# Design review: a minibinder for a bacterial flavodoxin-like domain-containing protein

The target is a flavodoxin-like domain-containing protein from bacteria.

Target sequence: MKKILITYYSRTATTKKVAEILAEKLGADIEEIKDTVDRKGAKGYLISGRDATLRKLTVLEKSEKNLQDYDLAIIGTPIWSWNMSVPVRTYLHDHKGEFPEVAFFCTMGGSGDERAFREMGEIIGKQPVATLTLKTVEVVKNLAGERIDEFVGELN

Starting design: NDEEEKEAAIEEFREALEEILDEDDVEEFLELMRSTKSLKELLELLQGFFGGFDDVDLDDDDEVLRRFYRIYKRWKRRQ

Here is the predicted structure of the unmutated complex.
């Protein structure tokens, strides 16, 4: 069986909820990407949108899991301003060259998943074997089960 | 004209941003908004803040952020 690591960033716990469900269904290890920048509240919201639009990077806390111990890395991001979150962009840059086979998932309010997944693949130089897009309302209302099961099935 | 409308919109946003962000953060945000080529392009950029985020968690007490959103909606309706 594949050794799977799920890494994710989550500002308000929606992406975290998806990551936890996936970890349970896949028997995967899980690790939160931790940002050193405080992104809570109205200020955090506006700064995050600005920085994501500008494709800025941040400074992350050191990862504890080693990607090279895994056969598949699943990377999850909230969508910020039509793209991946700043912490996830940073994580991909920081670990370029270390990724095994990858899959991506995102949570979004409206759109931006296609751009995010394209840029994520471009940063690490790999195409994902599967992608999963969930809207925030689907996650909050527990309506995402079928889509999650389809994604899990795609991962073999 | 479109340039005059865009600058008017930016000035409304400036007041709201100054209530939330410090001077340096406001100026960088304004530079981003001014880098757009039209009012339409500016509003598309700002739509990413309200429609392109996964978890908009706006507290009921975030009146300034709601003011920002109301400014955006008003300009959007003029389109």
């Amino acid at each position: 069986m594949k050794k799977i690591l799920i890494t994710y960033y989550s500002r308000t716990a929606t992406t975290k909820k998806v990551a936890e469900i996936l970890a349970e269904k896949l028997g995967a290890d899980i690790e939160e990407i931790k940002d050193t920048v405080d992104r809570k509240g109205a200020k955090g919201y506006l700064i995050s949108g600005r920085d994501a639009t500008l494709r800025k990077l941040t400074v992350l806390e050191k990862s504890e899991k080693n990607l090279q111990d895994y056969d598949l890395a699943i990377i999850g991001t909230p969508i910020w301003s039509w793209n991946m979150s700043v912490p996830v962009r940073t994580y991909l840059h920081d670990h370029k060259g270390e990724f095994p086979e990858v899959a991506f998932f995102c949570t979004m309010g409206g759109s931006g998943d296609e751009r995010a997944f394209r840029e994520m693949g471009e940063i690490i130089g790999k195409q994902p074997v599967a992608t999963l897009t969930l809207k925030t309302v689907e996650v909050v209302k527990n309506l995402a089960g079928e889509r999650i099961d389809e994604f899990v099935g795609e991962l073999n | 004209n479109d340039e005059e409308e865009k600058e008017a919109a930016i000035e409304e946003f400036r007041e709201a941003l100054e209530e939330i962000l410090d001077e340096d953060d406001v100026e960088e945000f304004l530079e981003l908004m001014r880098s757009t080529k039209s009012l339409k392009e500016l509003l598309e950029l700002l739509q990413g803040f309200f429609g392109g985020f996964d978890d908009v968690d706006l507290d009921d007490d975030d009146e300034v952020l709601r003011r920002f959103y109301r400014i955006y909606k008003r300009w959007k309706r003029r389109q």

Every structure and binding effect described here is computed, not measured.

Step 1. The predicted binding call for E28M, F29Y, G51S and F53Y is a loss. Binder Met28 gives up the glutamate's salt bridges to target Arg50 and Lys56. Binder Tyr53 only grazes target Tyr45, where phenylalanine also lay against Ser48, Gly49, Trp80 and Ser81. These losses probably outweigh new hydrogen bonds from binder Tyr29 and Ser51 to the target's backbone.

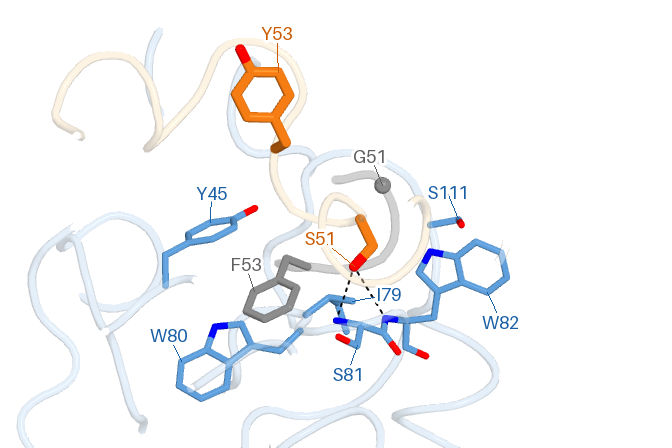
F53Y and G51S near target Tyr45, Trp80 and Trp82, with the old binder laid onto the new pose, old side chains gray, new ones orange and target residues blue. Each close-up shows one of several predicted models, with close polar atoms joined by dashes; the text follows the consensus of the predictions, so the two can differ.

Step 2. Bottom line on F53M with V56F: predicted binding is about the same. Flexible, nonpolar Met53 in the binder's loop keeps contact with target Tyr45, Gly49 and Trp80, which may offset losing a backbone hydrogen bond to Gly109. Binder Phe56 meets target Tyr45 as valine did. The starting design remains the current lead.

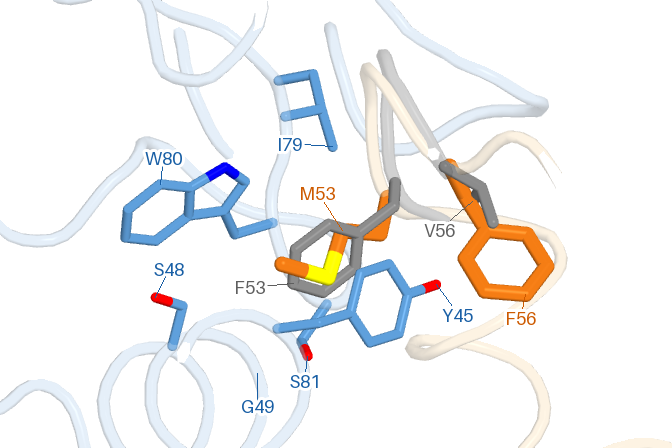
F53M and V56F beside target Tyr45, Gly49 and Trp80.

Step 3. For the F29E and F49L variant, modelled binding is roughly at parity with the current lead, so neither mutation is kept. Binder Glu29 retains target Arg50 but leaves Leu46, and binder Leu49 retains only target Gly49. Binder Phe50 picks up target Tyr45 and Leu46, perhaps compensating for the missing rings.

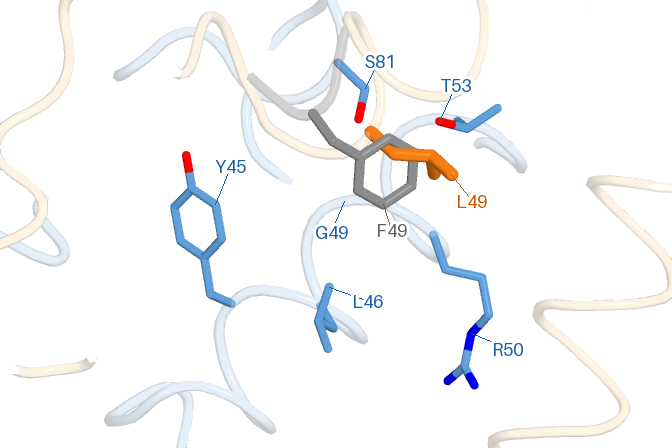
F49L with target Tyr45, Leu46, Gly49 and Arg50.

Step 4. L17Y with L58F sends predicted affinity down. Binder Tyr17, in the first helix, makes fuller contact with target Leu46, but binder Phe58 loses leucine's hold on target Tyr45. Binder Phe29 also comes off target Leu46, so the added bulk may rearrange the packing more than extend it.

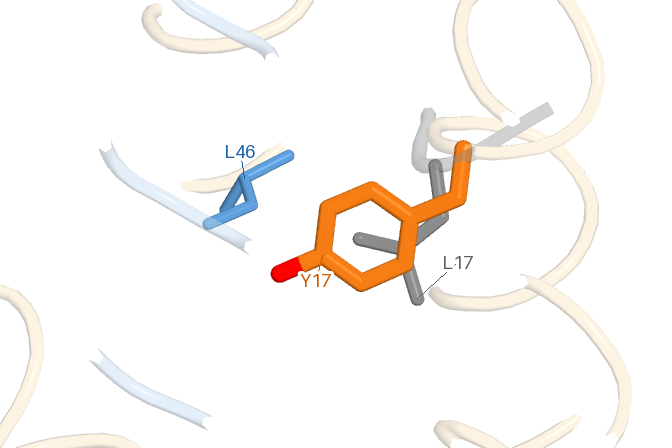
L17Y beside target Leu46.

Step 5. Built from the current lead, the I20L and E28W variant is predicted to be the weaker binder. Binder Leu20 keeps target Ala42 but leaves Lys43 and Leu46. Binder Trp28 spreads over target Arg50, Thr53 and Leu54, and the pose shifts. A broad ring seems a poor substitute for salt bridges, though either mutation could be responsible.

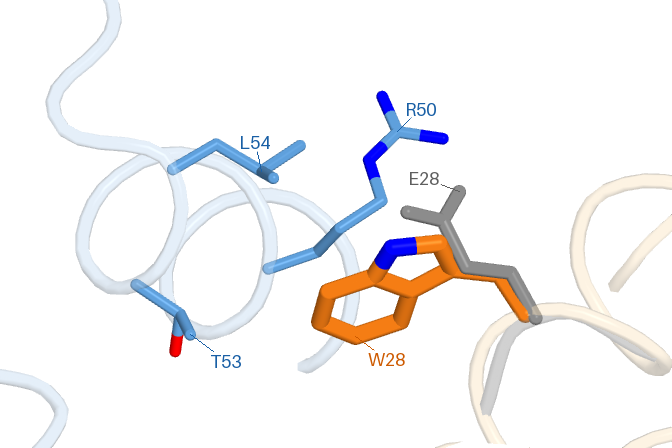
E28W by target Arg50, Thr53 and Leu54, with the old binder laid onto the new pose.

Step 6. The computed call for L45T with F53H is a gain, and both enter the current lead. Binder Thr45 only brushes target Thr53, which leucine packed against. Binder His53 leaves the site by target Tyr45 and Trp80 to rest on Gly109, hydrogen-bonding to its backbone. The binder's third helix adds backbone hydrogen bonds with target Ser81 and Trp82, while binder Gly52 loses its own. This rearrangement may help, but neither mutation can be credited alone.

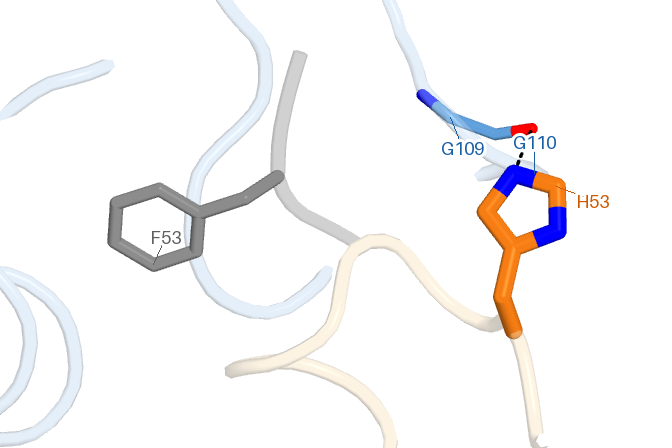
F53H by target Gly109 and Gly110, with the old binder laid onto the new pose.

Step 7. On I20Y with D25M, the bottom line is poorer predicted binding. Binder Tyr20 keeps target Ala42 and Leu46 but loses Lys43. Binder Met25 retains a backbone hydrogen bond to target Arg50 but, being uncharged, cannot form aspartate's salt bridge. The pose shifts, and both the larger ring and the missing charge are plausible causes.

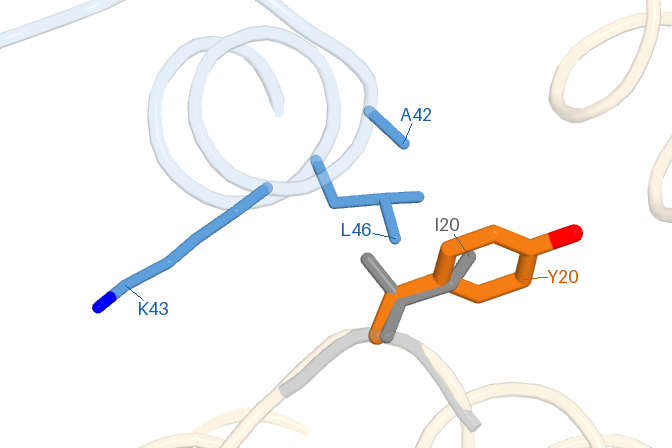
I20Y with target Ala42, Lys43 and Leu46.

Step 8. Modelled binding of the L32D and F49S variant falls far below the current lead's. No reliable complex emerges, so only the old contacts can guide us. Binder Leu32 covered target Arg50, Thr53 and Leu54, and binder Phe49 covered target Gly49, Arg50 and Ser81. Small polar replacements presumably strip away too much nonpolar surface.

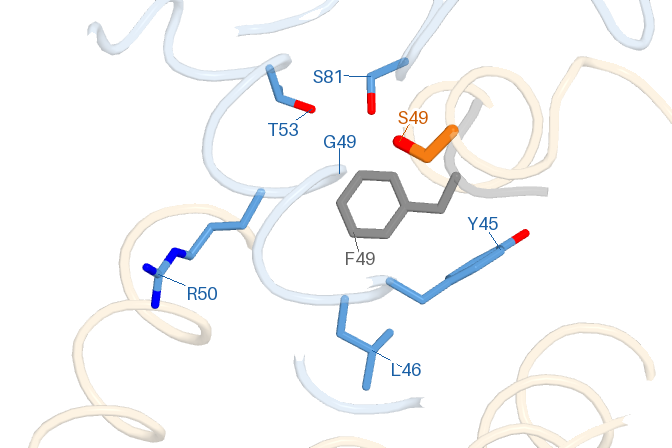
F49S near target Tyr45, Gly49 and Arg50, with the variant laid onto the earlier design's pose.

Step 9. With I20V and L32V, expected affinity goes down. Binder Val20 preserves isoleucine's contacts with target Ala42, Lys43 and Leu46. Binder Val32 reaches only target Leu54, leaving Arg50 and Thr53, which makes this shortening the likelier cause. The third helix also loses its new hydrogen bonds to target Ser81 and Trp82.

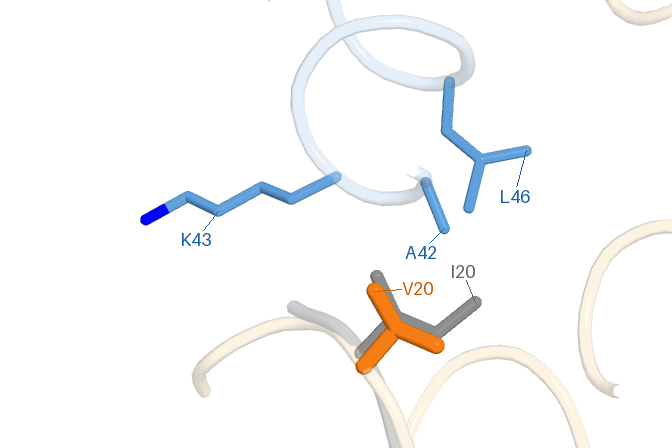
I20V against target Ala42, Lys43 and Leu46.

Step 10. Made from the current lead, the variant with I20V, F29W, V56P and D61E is the stronger binder in the prediction, and all four carry forward. Binder Trp29 keeps phenylalanine's packing on target Leu46 and Arg50 and adds a hydrogen bond to the Leu46 backbone. Binder Leu17 and Leu21 also close on target Leu46, while binder Val20 holds only target Lys43. Binder Pro56 and Glu61 make no lasting contact. Better coverage of target Leu46 may explain the gain, since Tyr29 made a similar hydrogen bond in step 1 without an overall benefit.

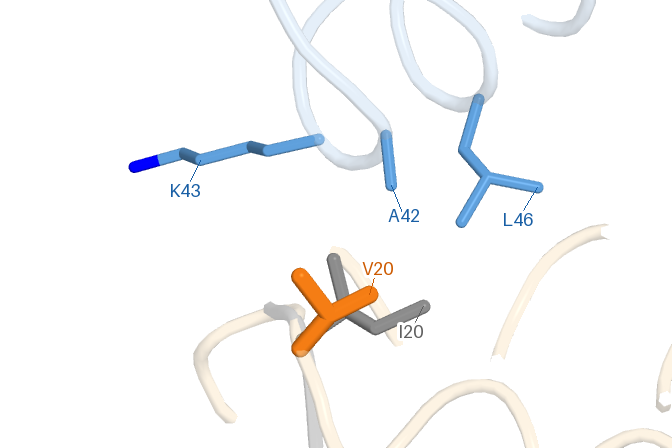
I20V beside target Ala42, Lys43 and Leu46.

Step 11. The predicted call for E28P with T45N is a large loss. The complex cannot be placed with confidence. Proline removes binder Glu28's salt bridges to target Arg50 and Lys56 and probably distorts the second helix. Binder Thr45 hardly met the target, though asparagine could affect the binder's fold.

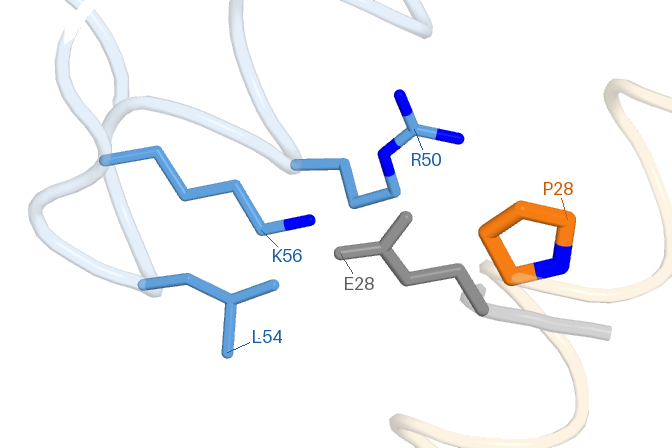
E28P with target Arg50, Leu54 and Lys56.

Step 12. Bottom line on F49L with L58D: computed binding is essentially unaffected, and the current lead stands. Binder Leu49 still packs against target Tyr45 and Gly49, though not Leu46. Binder position 58 has no stable contact before or after. As in step 3, leucine appears to be an adequate nonpolar stand-in at 49.

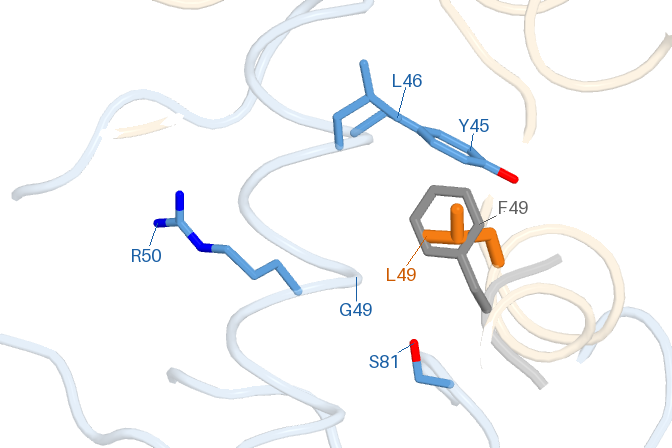
F49L among target Tyr45, Leu46 and Gly49.

Step 13. For L21Y with E44Q, the modelled result is a large loss relative to the current lead. Binder Tyr21 hydrogen-bonds to the backbone of target Lys43 but leaves Leu46, as does binder Leu17, and binder Trp29 loses its hydrogen bond there. Binder position 44 only skims target Trp82 either way, so disruption around target Leu46 is the likelier explanation.

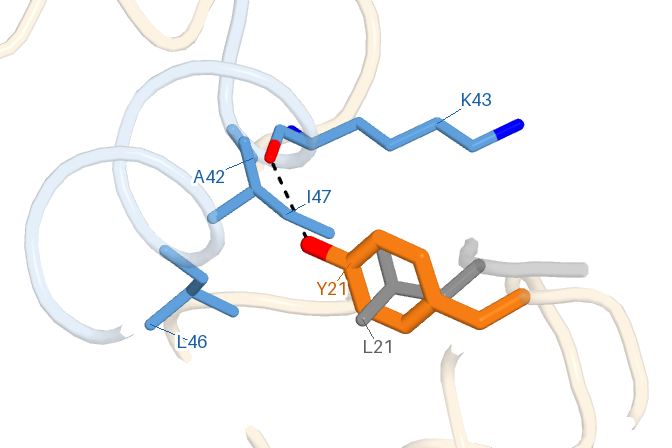
L21Y near target Lys43, Leu46 and Ile47.

Step 14. L17F, E28A, E44R and D62N send predicted affinity sharply down. Binder Ala28 touches target Arg50 but forms no salt bridge with it or Lys56. Binder Phe17 still meets target Leu46, while binder Arg44 and Asn62 make only glancing contact. The set also makes the binder less negative, which probably suits this basic target face poorly.

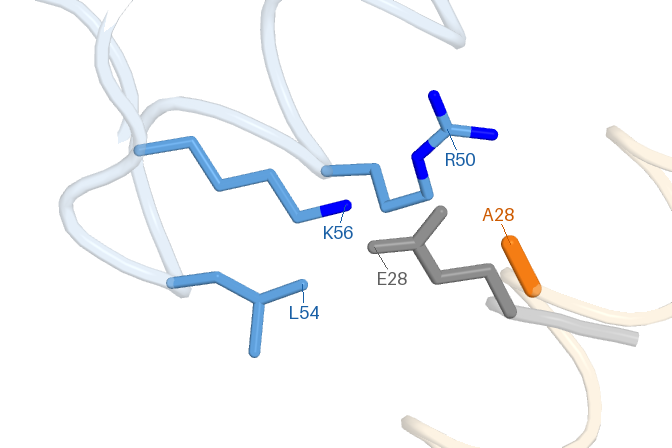
E28A with target Arg50, Leu54 and Lys56.

Step 15. The L32F and L65M variant, built from the current lead, is expected to bind far more weakly. Binder Phe32 still touches target Arg50, Thr53 and Leu54, and binder Met65 still touches target Ala42, Tyr45 and Leu46. Binder Asp25 switches its salt bridge from target Arg50 to Lys43, but the contacts do not explain so large a drop.

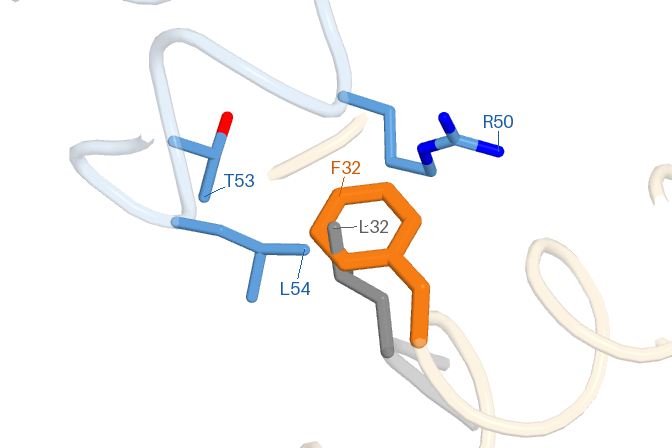
L32F against target Arg50, Thr53 and Leu54.

Step 16. The computed call for E28R, T45D, Q47N and H53F is a large loss. No dependable pose is found. Binder Arg28 would put a positive charge where glutamate paired with target Arg50 and Lys56, and binder Asn47 may be too short to reach target Trp82. The effects of binder Asp45 and the restored Phe53 cannot be separated from these.

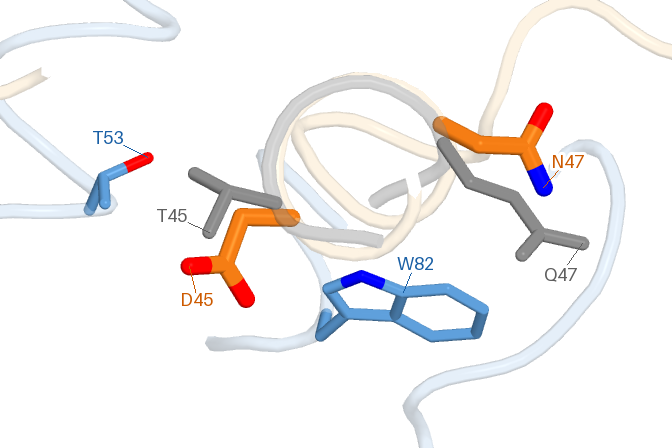
T45D and Q47N near target Thr53 and Trp82, with the variant laid onto the earlier design's pose.

Step 17. Bottom line on D25E with E28S: poorer predicted binding. The longer binder Glu25 pairs with target Lys43 instead of Arg50, and binder Ser28 forms no salt bridge. Target Arg50 thus loses both acidic partners, suggesting that the placement of a charge matters as well as its sign.

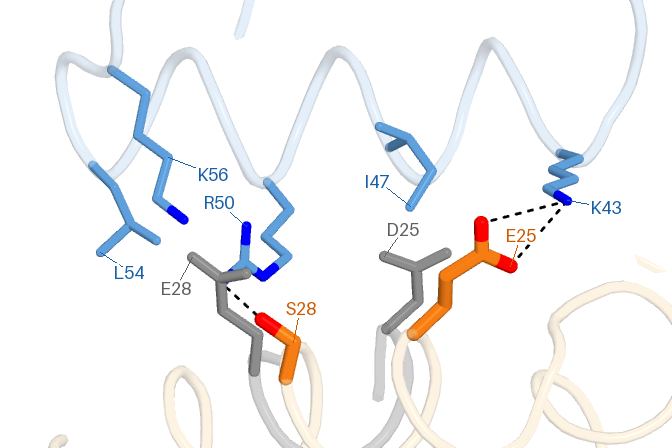
D25E and E28S with target Lys43, Arg50 and Lys56.

Step 18. For D54E with D55P, modelled binding is a gain over the current lead, and both mutations are kept. Neither aspartate still had a stable target contact. Binder Glu54 forms a salt bridge with target Arg11, hydrogen-bonds to Thr12, Trp80 and Tyr45, and pairs backbones with Ile79. Binder Pro55 rests on target Thr136. Glutamate's reach and proline's rigidity may together seat the loop.

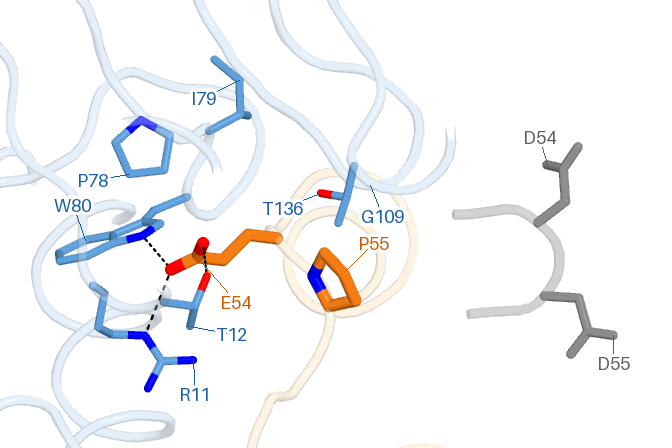
D54E and D55P by target Arg11, Thr12, Trp80 and Thr136, with the old binder laid onto the new pose.

Step 19. With E28F, Q47Y, P56W and L58K, predicted affinity drops steeply. Binder Phe28 trades salt bridges for packing on target Arg50, Thr53 and Leu54, much as tryptophan did, and the pose shifts. Binder Tyr47 leaves target Trp82, binder Trp56 meets target Tyr45 as proline did, and binder Lys58 finds no steady partner. The lost salt bridges are again a likely contributor.

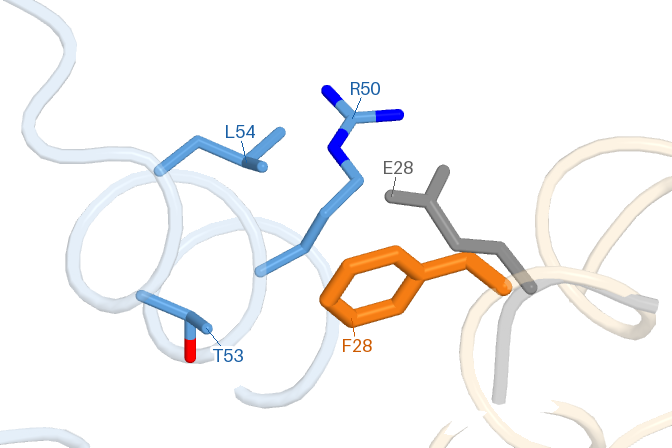
E28F by target Arg50, Thr53 and Leu54, with the old binder laid onto the new pose.

The best design overall comes from step 18 and carries I20V, F29W, L45T, F53H, D54E, D55P, V56P and D61E. It is predicted to bind far better than the starting design, with a confidently modelled interface.

Final design: NDEEEKEAAIEEFREALEEVLDEDDVEEWLELMRSTKSLKELLETLQGFFGGHEPPDLDDEDEVLRRFYRIYKRWKRRQ

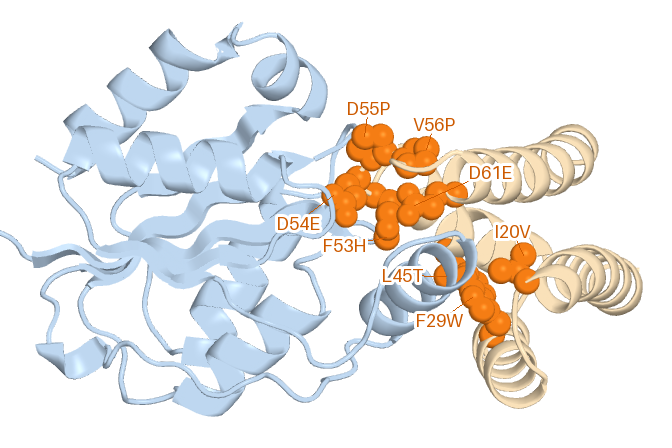
The whole final complex, with the target pale blue, the binder pale orange and side chains that differ from the start as orange spheres.

The predictions favor nonpolar coverage of the target helix from Ala42 to Leu54, supplied by binder Leu17, Val20, Leu21, Trp29, Leu32, Phe49 and Leu65. Leucine fares best at binder positions 21 and 32, and either phenylalanine or leucine serves at 49.

They also favor well-placed acids: binder Asp25 and Glu28 for target Arg50, with Glu28 also reaching Lys56, and binder Glu54 and Glu61 for target Arg11 in the final complex. In the binder's loop, the preferred arrangement has Gly52 bonding to the backbone of target Ser81 and Trp82, His53 against target Tyr45 and Trp80, and prolines following Glu54.

The changes to avoid are replacing binder Glu28 or Asp25, adding aromatic bulk at binder positions 17, 20, 21 or 32, and putting small polar residues at 32 and 49. Every variant with such a change is predicted to bind less well, although each also carries other mutations, so these are trends rather than isolated effects.